# Substitutions in a minibinder against a HigA family antidote protein

The target is the addiction module antidote protein, HigA family, from Gammaproteobacteria.

Target sequence: MACMHPGKVLLQQYLAPLKLSQNKLARAIKVPPRRINEIVHAKRAVTADTATRLAIYFGGSATYWMHLQAEYDIEKVRKTITIQLSTIPSPLHATPELIDDGKKLPHPTPTNNIKNRIMR

Starting binder sequence: HPLSEEEKKREYLRLMREFQRLFPRLYFRLSPEEFRRLDERTQRAIEENEGDPRRGMREALREAREAERASQ

Predicted starting complex, target first:
Amino acid sequence: MACMHPGKVLLQQYLAPLKLSQNKLARAIKVPPRRINEIVHAKRAVTADTATRLAIYFGGSATYWMHLQAEYDIEKVRKTITIQLSTIPSPLHATPELIDDGKKLPHPTPTNNIKNRIMR
Amino acid sequence: HPLSEEEKKREYLRLMREFQRLFPRLYFRLSPEEFRRLDERTQRAIEENEGDPRRGMREALREAREAERASQ
């Protein structure tokens, strides 16, 4: 499942249900219609400026739009450079040299669970 | 008496704002797999109710609230 571009969200979850045209939205939030058209067709990223304008007009938060854009961008990177990413070592427990001398310590199980430490 | 078109749009936006406040926070609380499944379920609810967007959004919001409760 690919993450949806924020422009597809704008089209499918805002413009269509509210029967709002791209031109009418552009006038309401005071941007050129080309900006809205390019966002809807996934040719332009939603910036903080656009996210703020959308949040003012529709309600909600600019952070929501920035989150959608960030997830789309990250997924695009994963799909584009998967082989290069697979060469990046794990930071903590990929392979210390265990140790080596043959009969050494067992390889420790990674215990650094960042989600558990950052949950606040 | 029935809702006007403007009242329907205002209700839709209210539901959408509630969903949009909750849904991104669940990215942080759920595992990546759990979040992806929730995303698929909420998207399906919206798509299956294209003719009644308020119903679709109510269902998507219910799914997100249930996932939030299960993650606590």

All structures and substitution effects here are computed predictions, not measurements.

## Step 1: Q20N/P24D

With Q20N/P24D, predicted affinity falls below that of the starting design, our initial reference. On binder helix 1, Gln20 and Pro24 rest against target Tyr64, and Pro24 also meets target His67. The variant cannot be placed reliably, and either substitution could be responsible.

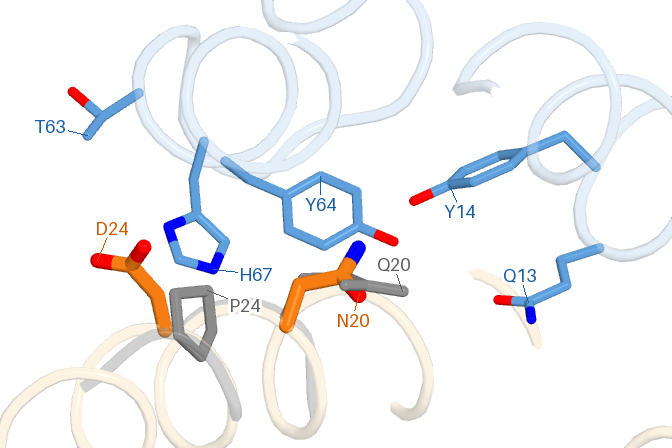
Q20N/P24D overlaid on the reference pose near target Tyr64 and His67, with old side chains gray, new ones orange and target residues blue. Only one of the repeated predictions is pictured each time, with dashes for its possible hydrogen bonds; only those that persist from model to model count as bonds in the text.

## Step 2: E5R

E5R lowers predicted affinity. Binder Glu5 only grazes target Lys19. Arginine would put like charges close together, so repulsion is plausible, but the variant's placement is too uncertain to confirm it.

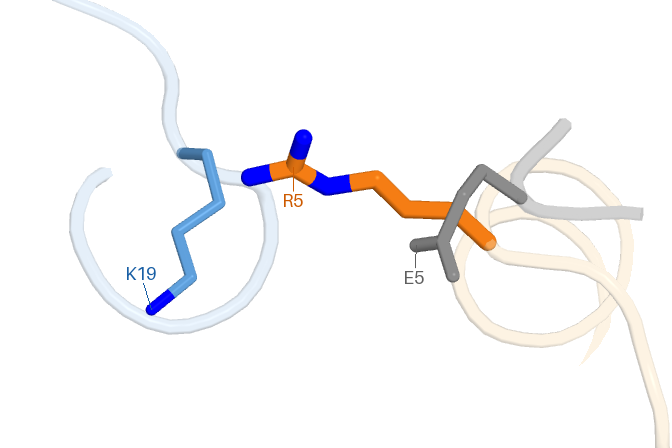
E5R beside target Lys19.

## Step 3: R17T/E40W

For R17T/E40W, predicted affinity falls. Binder Arg17 lies across target Gly59 and Gly60, while Glu40, on binder helix 2, meets target Met1. Threonine may be too short or tryptophan too bulky, though no dependable complex emerges to tell us.

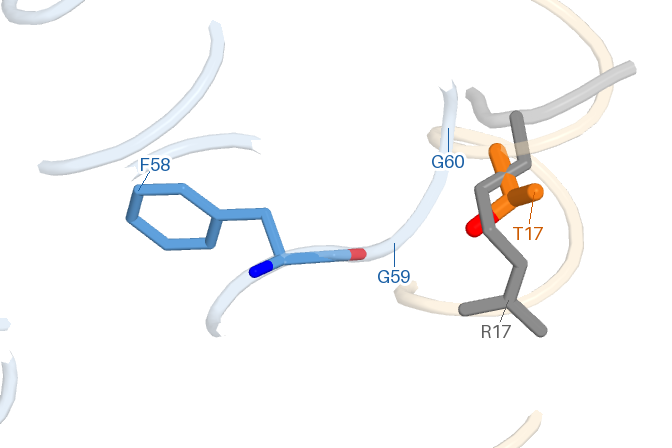
R17T overlaid on the reference pose near target Phe58, Gly59 and Gly60.

## Step 4: Y12S

Y12S brings predicted affinity down. Binder Tyr12 hydrogen-bonds to the backbone of target Gln13 and nestles against Gln13, Pro17 and Leu18. Serine keeps a hydroxyl but lacks the ring's reach and surface, which probably explains why the variant finds no clear binding mode.

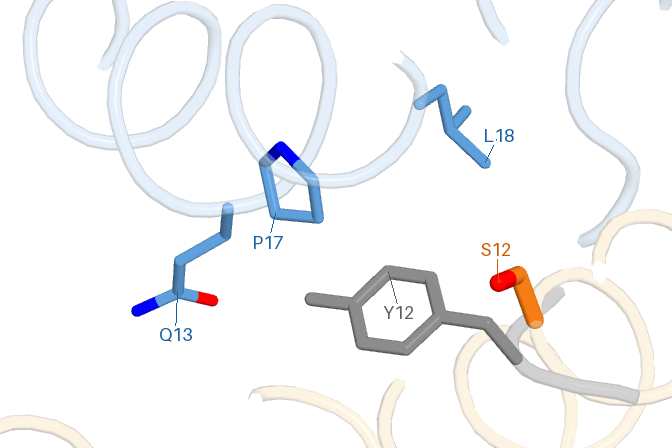
Y12S overlaid on the reference pose near target Gln13, Pro17 and Leu18.

## Step 5: Y27S

Y27S leaves predicted affinity about level and is not kept. Binder Tyr27 contacts target His67 and Glu71, hydrogen-bonding to the latter. In the shifted complex, serine merely brushes target Arg117, so the tyrosine's contacts appear dispensable in this background.

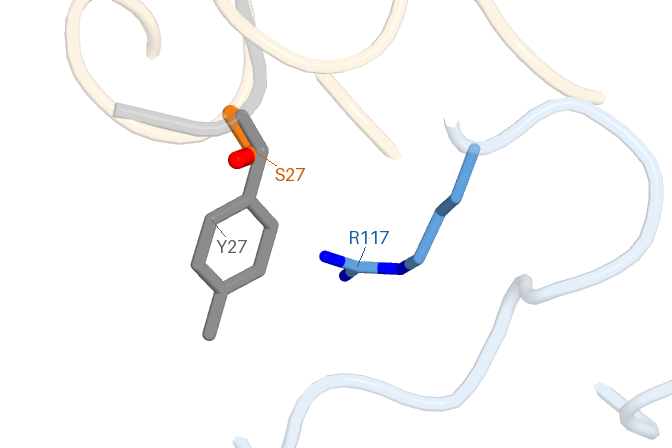
Y27S near target Arg117, with the old binder overlaid on the new pose.

## Step 6: L13Q/Q43R

After L13Q/Q43R, predicted affinity drops. Binder Leu13 sits against target Leu18 and Phe58, while binder Gln43 touches target Met4 and hydrogen-bonds to target Gln13. The new contacts are uncertain. Polarity in a hydrophobic patch could be costly, as could disturbing that hydrogen bond.

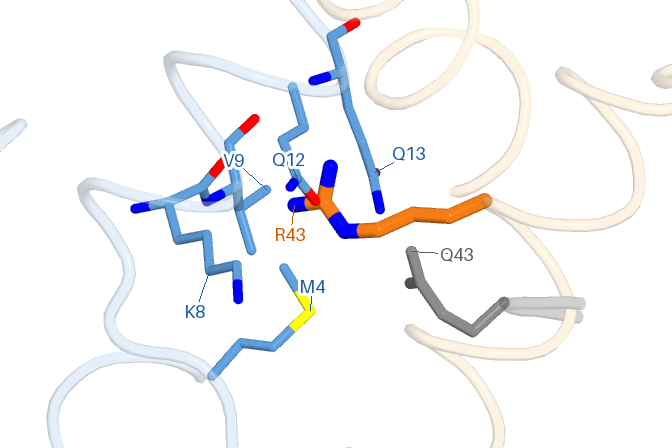
Q43R overlaid on the reference pose near target Met4, Lys8 and Gln13.

## Step 7: Q20L/Y27R

Q20L/Y27R reduces predicted affinity. It replaces the binder residues facing target Tyr64, His67 and Glu71, and yields no trustworthy pose. Tolerating serine at position 27 does not imply tolerating arginine, so the loss cannot be pinned on binder Leu20.

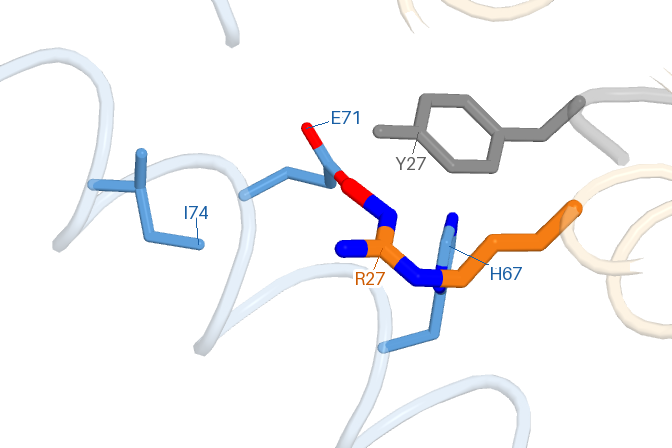
Y27R near target His67, Glu71 and Ile74.

## Step 8: L13Y

With L13Y, predicted affinity falls. The patch formed by target Leu18 and Phe58 accommodates binder Leu13 but may not accept a larger ring with a polar tip. That remains an inference, since the variant's position is unresolved.

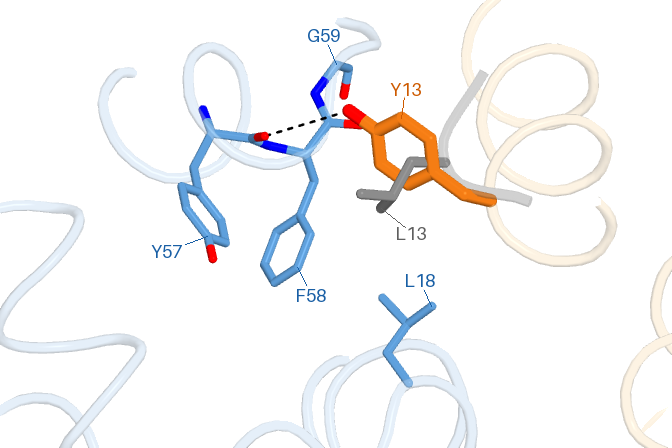
L13Y near target Leu18, Tyr57 and Phe58.

## Step 9: E5D

E5D makes little difference to predicted affinity, so the starting design remains the reference. The binder shifts, and its Asp5 loses the glancing contact with target Lys19. Taken with E5R, this suggests that charge matters more here than the contact itself.

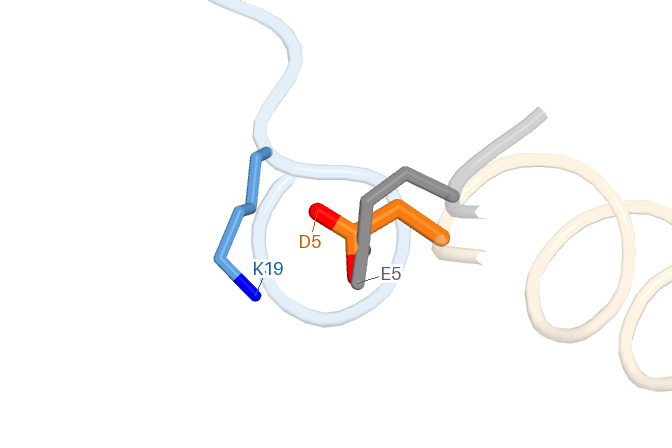
E5D near target Lys19.

## Step 10: F28D/F35Y

With F28D/F35Y, predicted affinity rises sharply, and this becomes the reference. Neither binder phenylalanine has a stable target contact. Nor does the new Asp28, and Tyr35 only skims target Glu71.

The binder does shift, however. Its Gln20 gains a hydrogen bond to the backbone of target Ser61, and its Phe23 meets target Tyr64 and His67. Binder Met16 loses target Gln13, and binder Glu40 loses target Met1. The benefit may come from this repositioning, but direct contacts do not explain it, and neither substitution can be credited alone.

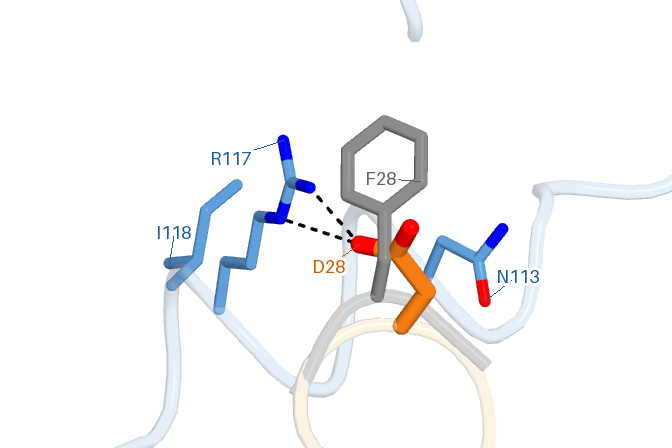
F28D with target Asn113, Arg117 and Ile118.

## Step 11: L13A/L26K

L13A/L26K sends predicted affinity far below the new reference. There, binder Leu13 contacts target Tyr14, Leu18 and Phe58, whereas binder Leu26 has no consistent partner. Lost hydrophobic packing at position 13 is a likely cause, although the variant has no reliable pose and the lysine could contribute.

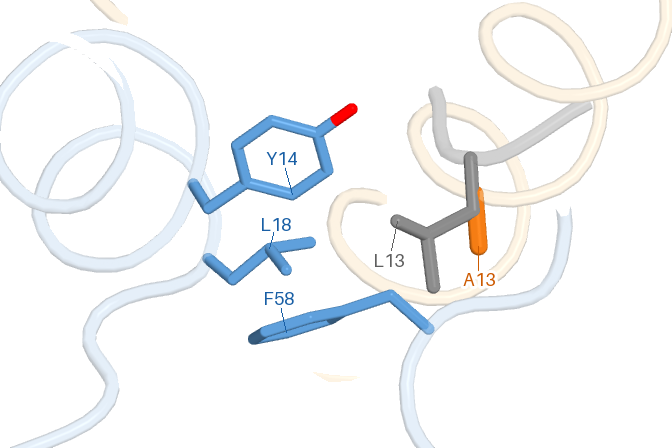
L13A overlaid on the reference pose near target Tyr14, Leu18 and Phe58.

## Step 12: P53I

P53I causes a steep fall in predicted affinity. Pro53, on binder helix 3, leans against target Pro17, and the isoleucine variant cannot be positioned with confidence. Proline's compact ring or its constraint on the backbone may be what matters.

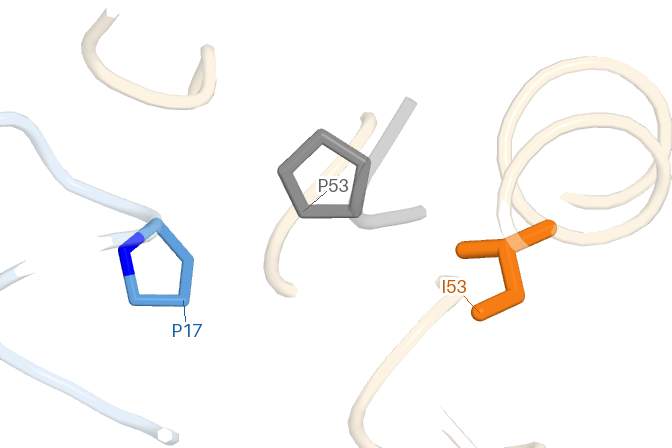
P53I overlaid on the reference pose beside target Pro17.

## Step 13: Q20N

With Q20N alone, predicted affinity falls sharply. In the reference, binder Gln20 hydrogen-bonds to target Tyr14 and the Ser61 backbone while lying against Tyr64. Asparagine carries the same amide on a chain one carbon shorter, so reach is probably the problem, though its contacts are unresolved.

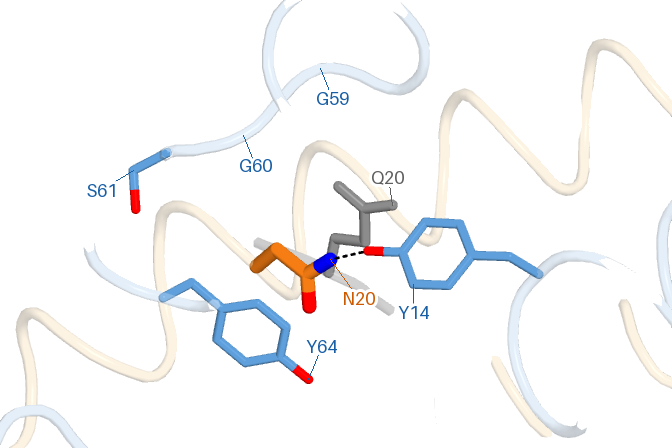
Q20N near target Tyr14, Ser61 and Tyr64.

## Step 14: K9M/P53V

K9M/P53V lowers predicted affinity. The binder adopts a different pose, in which its Met9 touches target Leu18 and Lys19 but lacks the hydrogen bond that Lys9 donates to the Leu18 backbone. Binder Val53 meets target Arg117 instead of Pro17. Either lost interaction could matter.

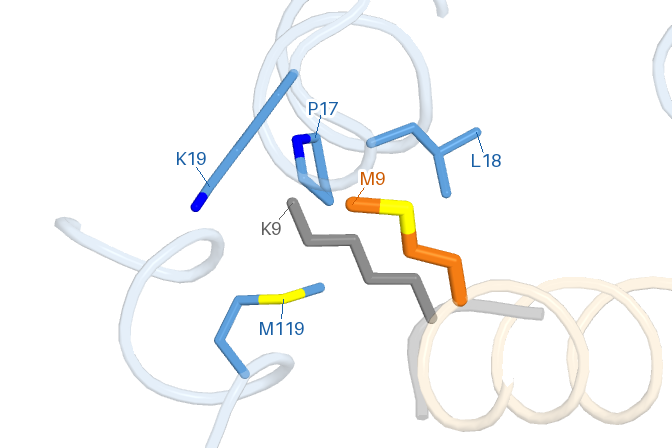
K9M near target Leu18 and Lys19, with the old binder overlaid on the new pose.

## Step 15: L13N/D39Y

For L13N/D39Y, predicted affinity falls a long way. Asparagine puts a polar amide where binder Leu13 meets target Tyr14, Leu18 and Phe58, and tyrosine adds bulk where binder Asp39 just reaches target Ala2. No credible pose results. The loss fits a preference for leucine at position 13 without isolating it.

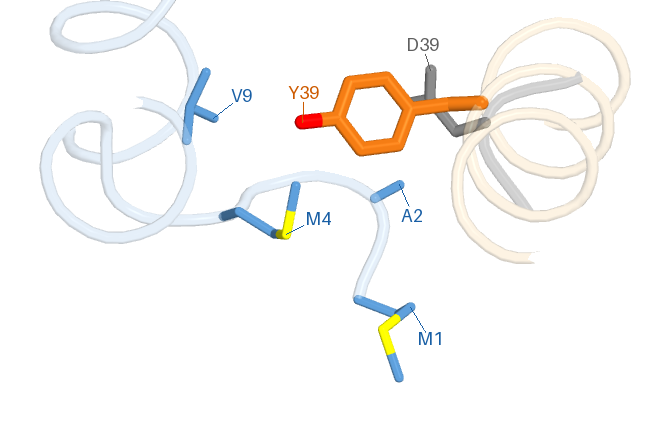
D39Y overlaid on the reference pose near target Met1, Ala2 and Met4.

## Step 16: M16R/P24N

M16R/P24N raises predicted affinity greatly, and both substitutions join the reference. Beforehand, binder Met16 touches only target Tyr14, and binder Pro24 no longer has a lasting contact. Arg16 now lies along target Gln13 and Tyr14 and hydrogen-bonds to both, as well as to Tyr64. Binder Asn24 hydrogen-bonds to target Ser61 and His67 and rests against Tyr64.

As the pose adjusts, binder Gln43 regains its bond to target Gln13, while binder Tyr12 leaves target Leu18 and binder Phe23 leaves target Tyr64 and His67. The new polar network plausibly outweighs that lost packing, since the target's tyrosines and histidine offer hydrogen-bonding groups as well as rings.

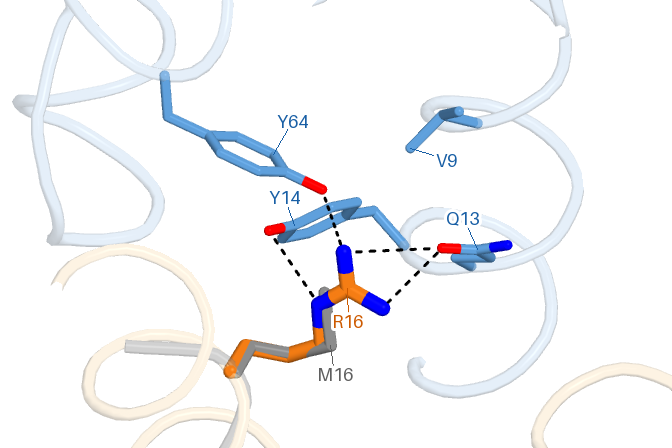
M16R near target Gln13, Tyr14 and Tyr64.

## Step 17: R16H/N24S

With R16H/N24S, predicted affinity drops steeply. Binder His16 keeps a hydrogen bond to target Gln13 and contact with Tyr14, but bonds to neither tyrosine, and binder Ser24 has no steady partner. The shifted binder also loses its Leu13 contact with target Phe58, its Gln20 bond to target Ser61 and its Tyr27 bond to target Glu71. Together, the shorter side chains seem unable to span the network.

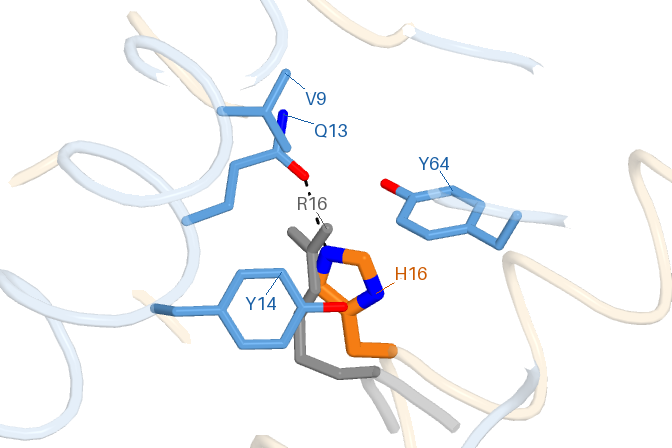
R16H near target Gln13, Tyr14 and Tyr64.

## Step 18: E47R

E47R raises predicted affinity and is kept. Neither glutamate nor arginine at this position on binder helix 2 makes a sustained target contact. The pose shifts and binder Tyr35 settles against target Glu71, so the effect may be indirect, but the contacts leave its cause open.

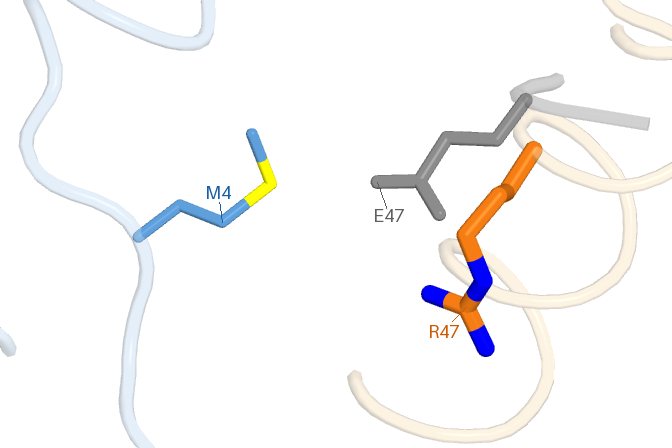
E47R with target Met4.

## The resulting design

The best design overall carries M16R/P24N/F28D/F35Y/E47R, with a confidently modelled interface and predicted affinity far above the start.

Final binder sequence: HPLSEEEKKREYLRLRREFQRLFNRLYDRLSPEEYRRLDERTQRAIRENEGDPRRGMREALREAREAERASQ

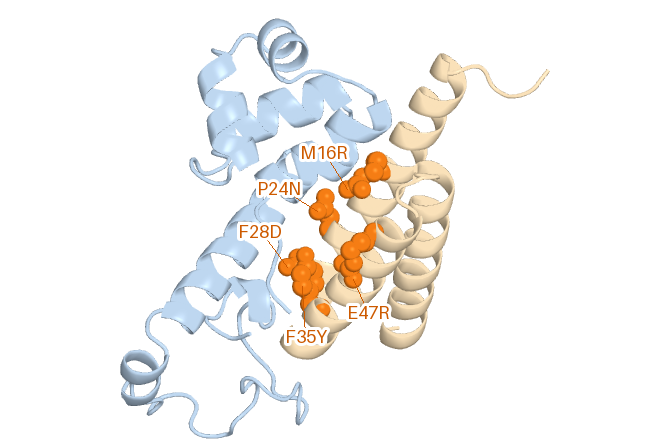
The whole final complex, with the target pale blue, the binder pale orange and side chains that differ from the start as orange spheres.

## What this target wants from a binder

The predictions favor an interface carried mainly by binder helix 1. One stretch supplies packing and backbone hydrogen bonds: binder Leu13 fits against target Tyr14, Leu18 and Phe58, binder Tyr12 covers target Pro17 and bonds to Gln13, and binder Lys9 bonds to target Leu18. Farther along, they favor polar side chains with enough reach. Binder Arg16, Gln20 and Asn24 together hydrogen-bond to target Gln13, Tyr14, Ser61, Tyr64 and His67.

Around this core, the favored binder keeps Pro53 against target Pro17, Arg17 over the target's glycine pair and Gln43 bonded to target Gln13. It also has Asp28 and Tyr35, tested only together, and Arg47, although of these only Tyr35 steadily contacts the target.

The predictions argue against shrinking binder Tyr12, shortening Gln20, shortening Arg16 and Asn24 together, replacing Pro53 or putting arginine at position 5. Every variant lacking Leu13 also fares worse, though only tyrosine is tested there alone.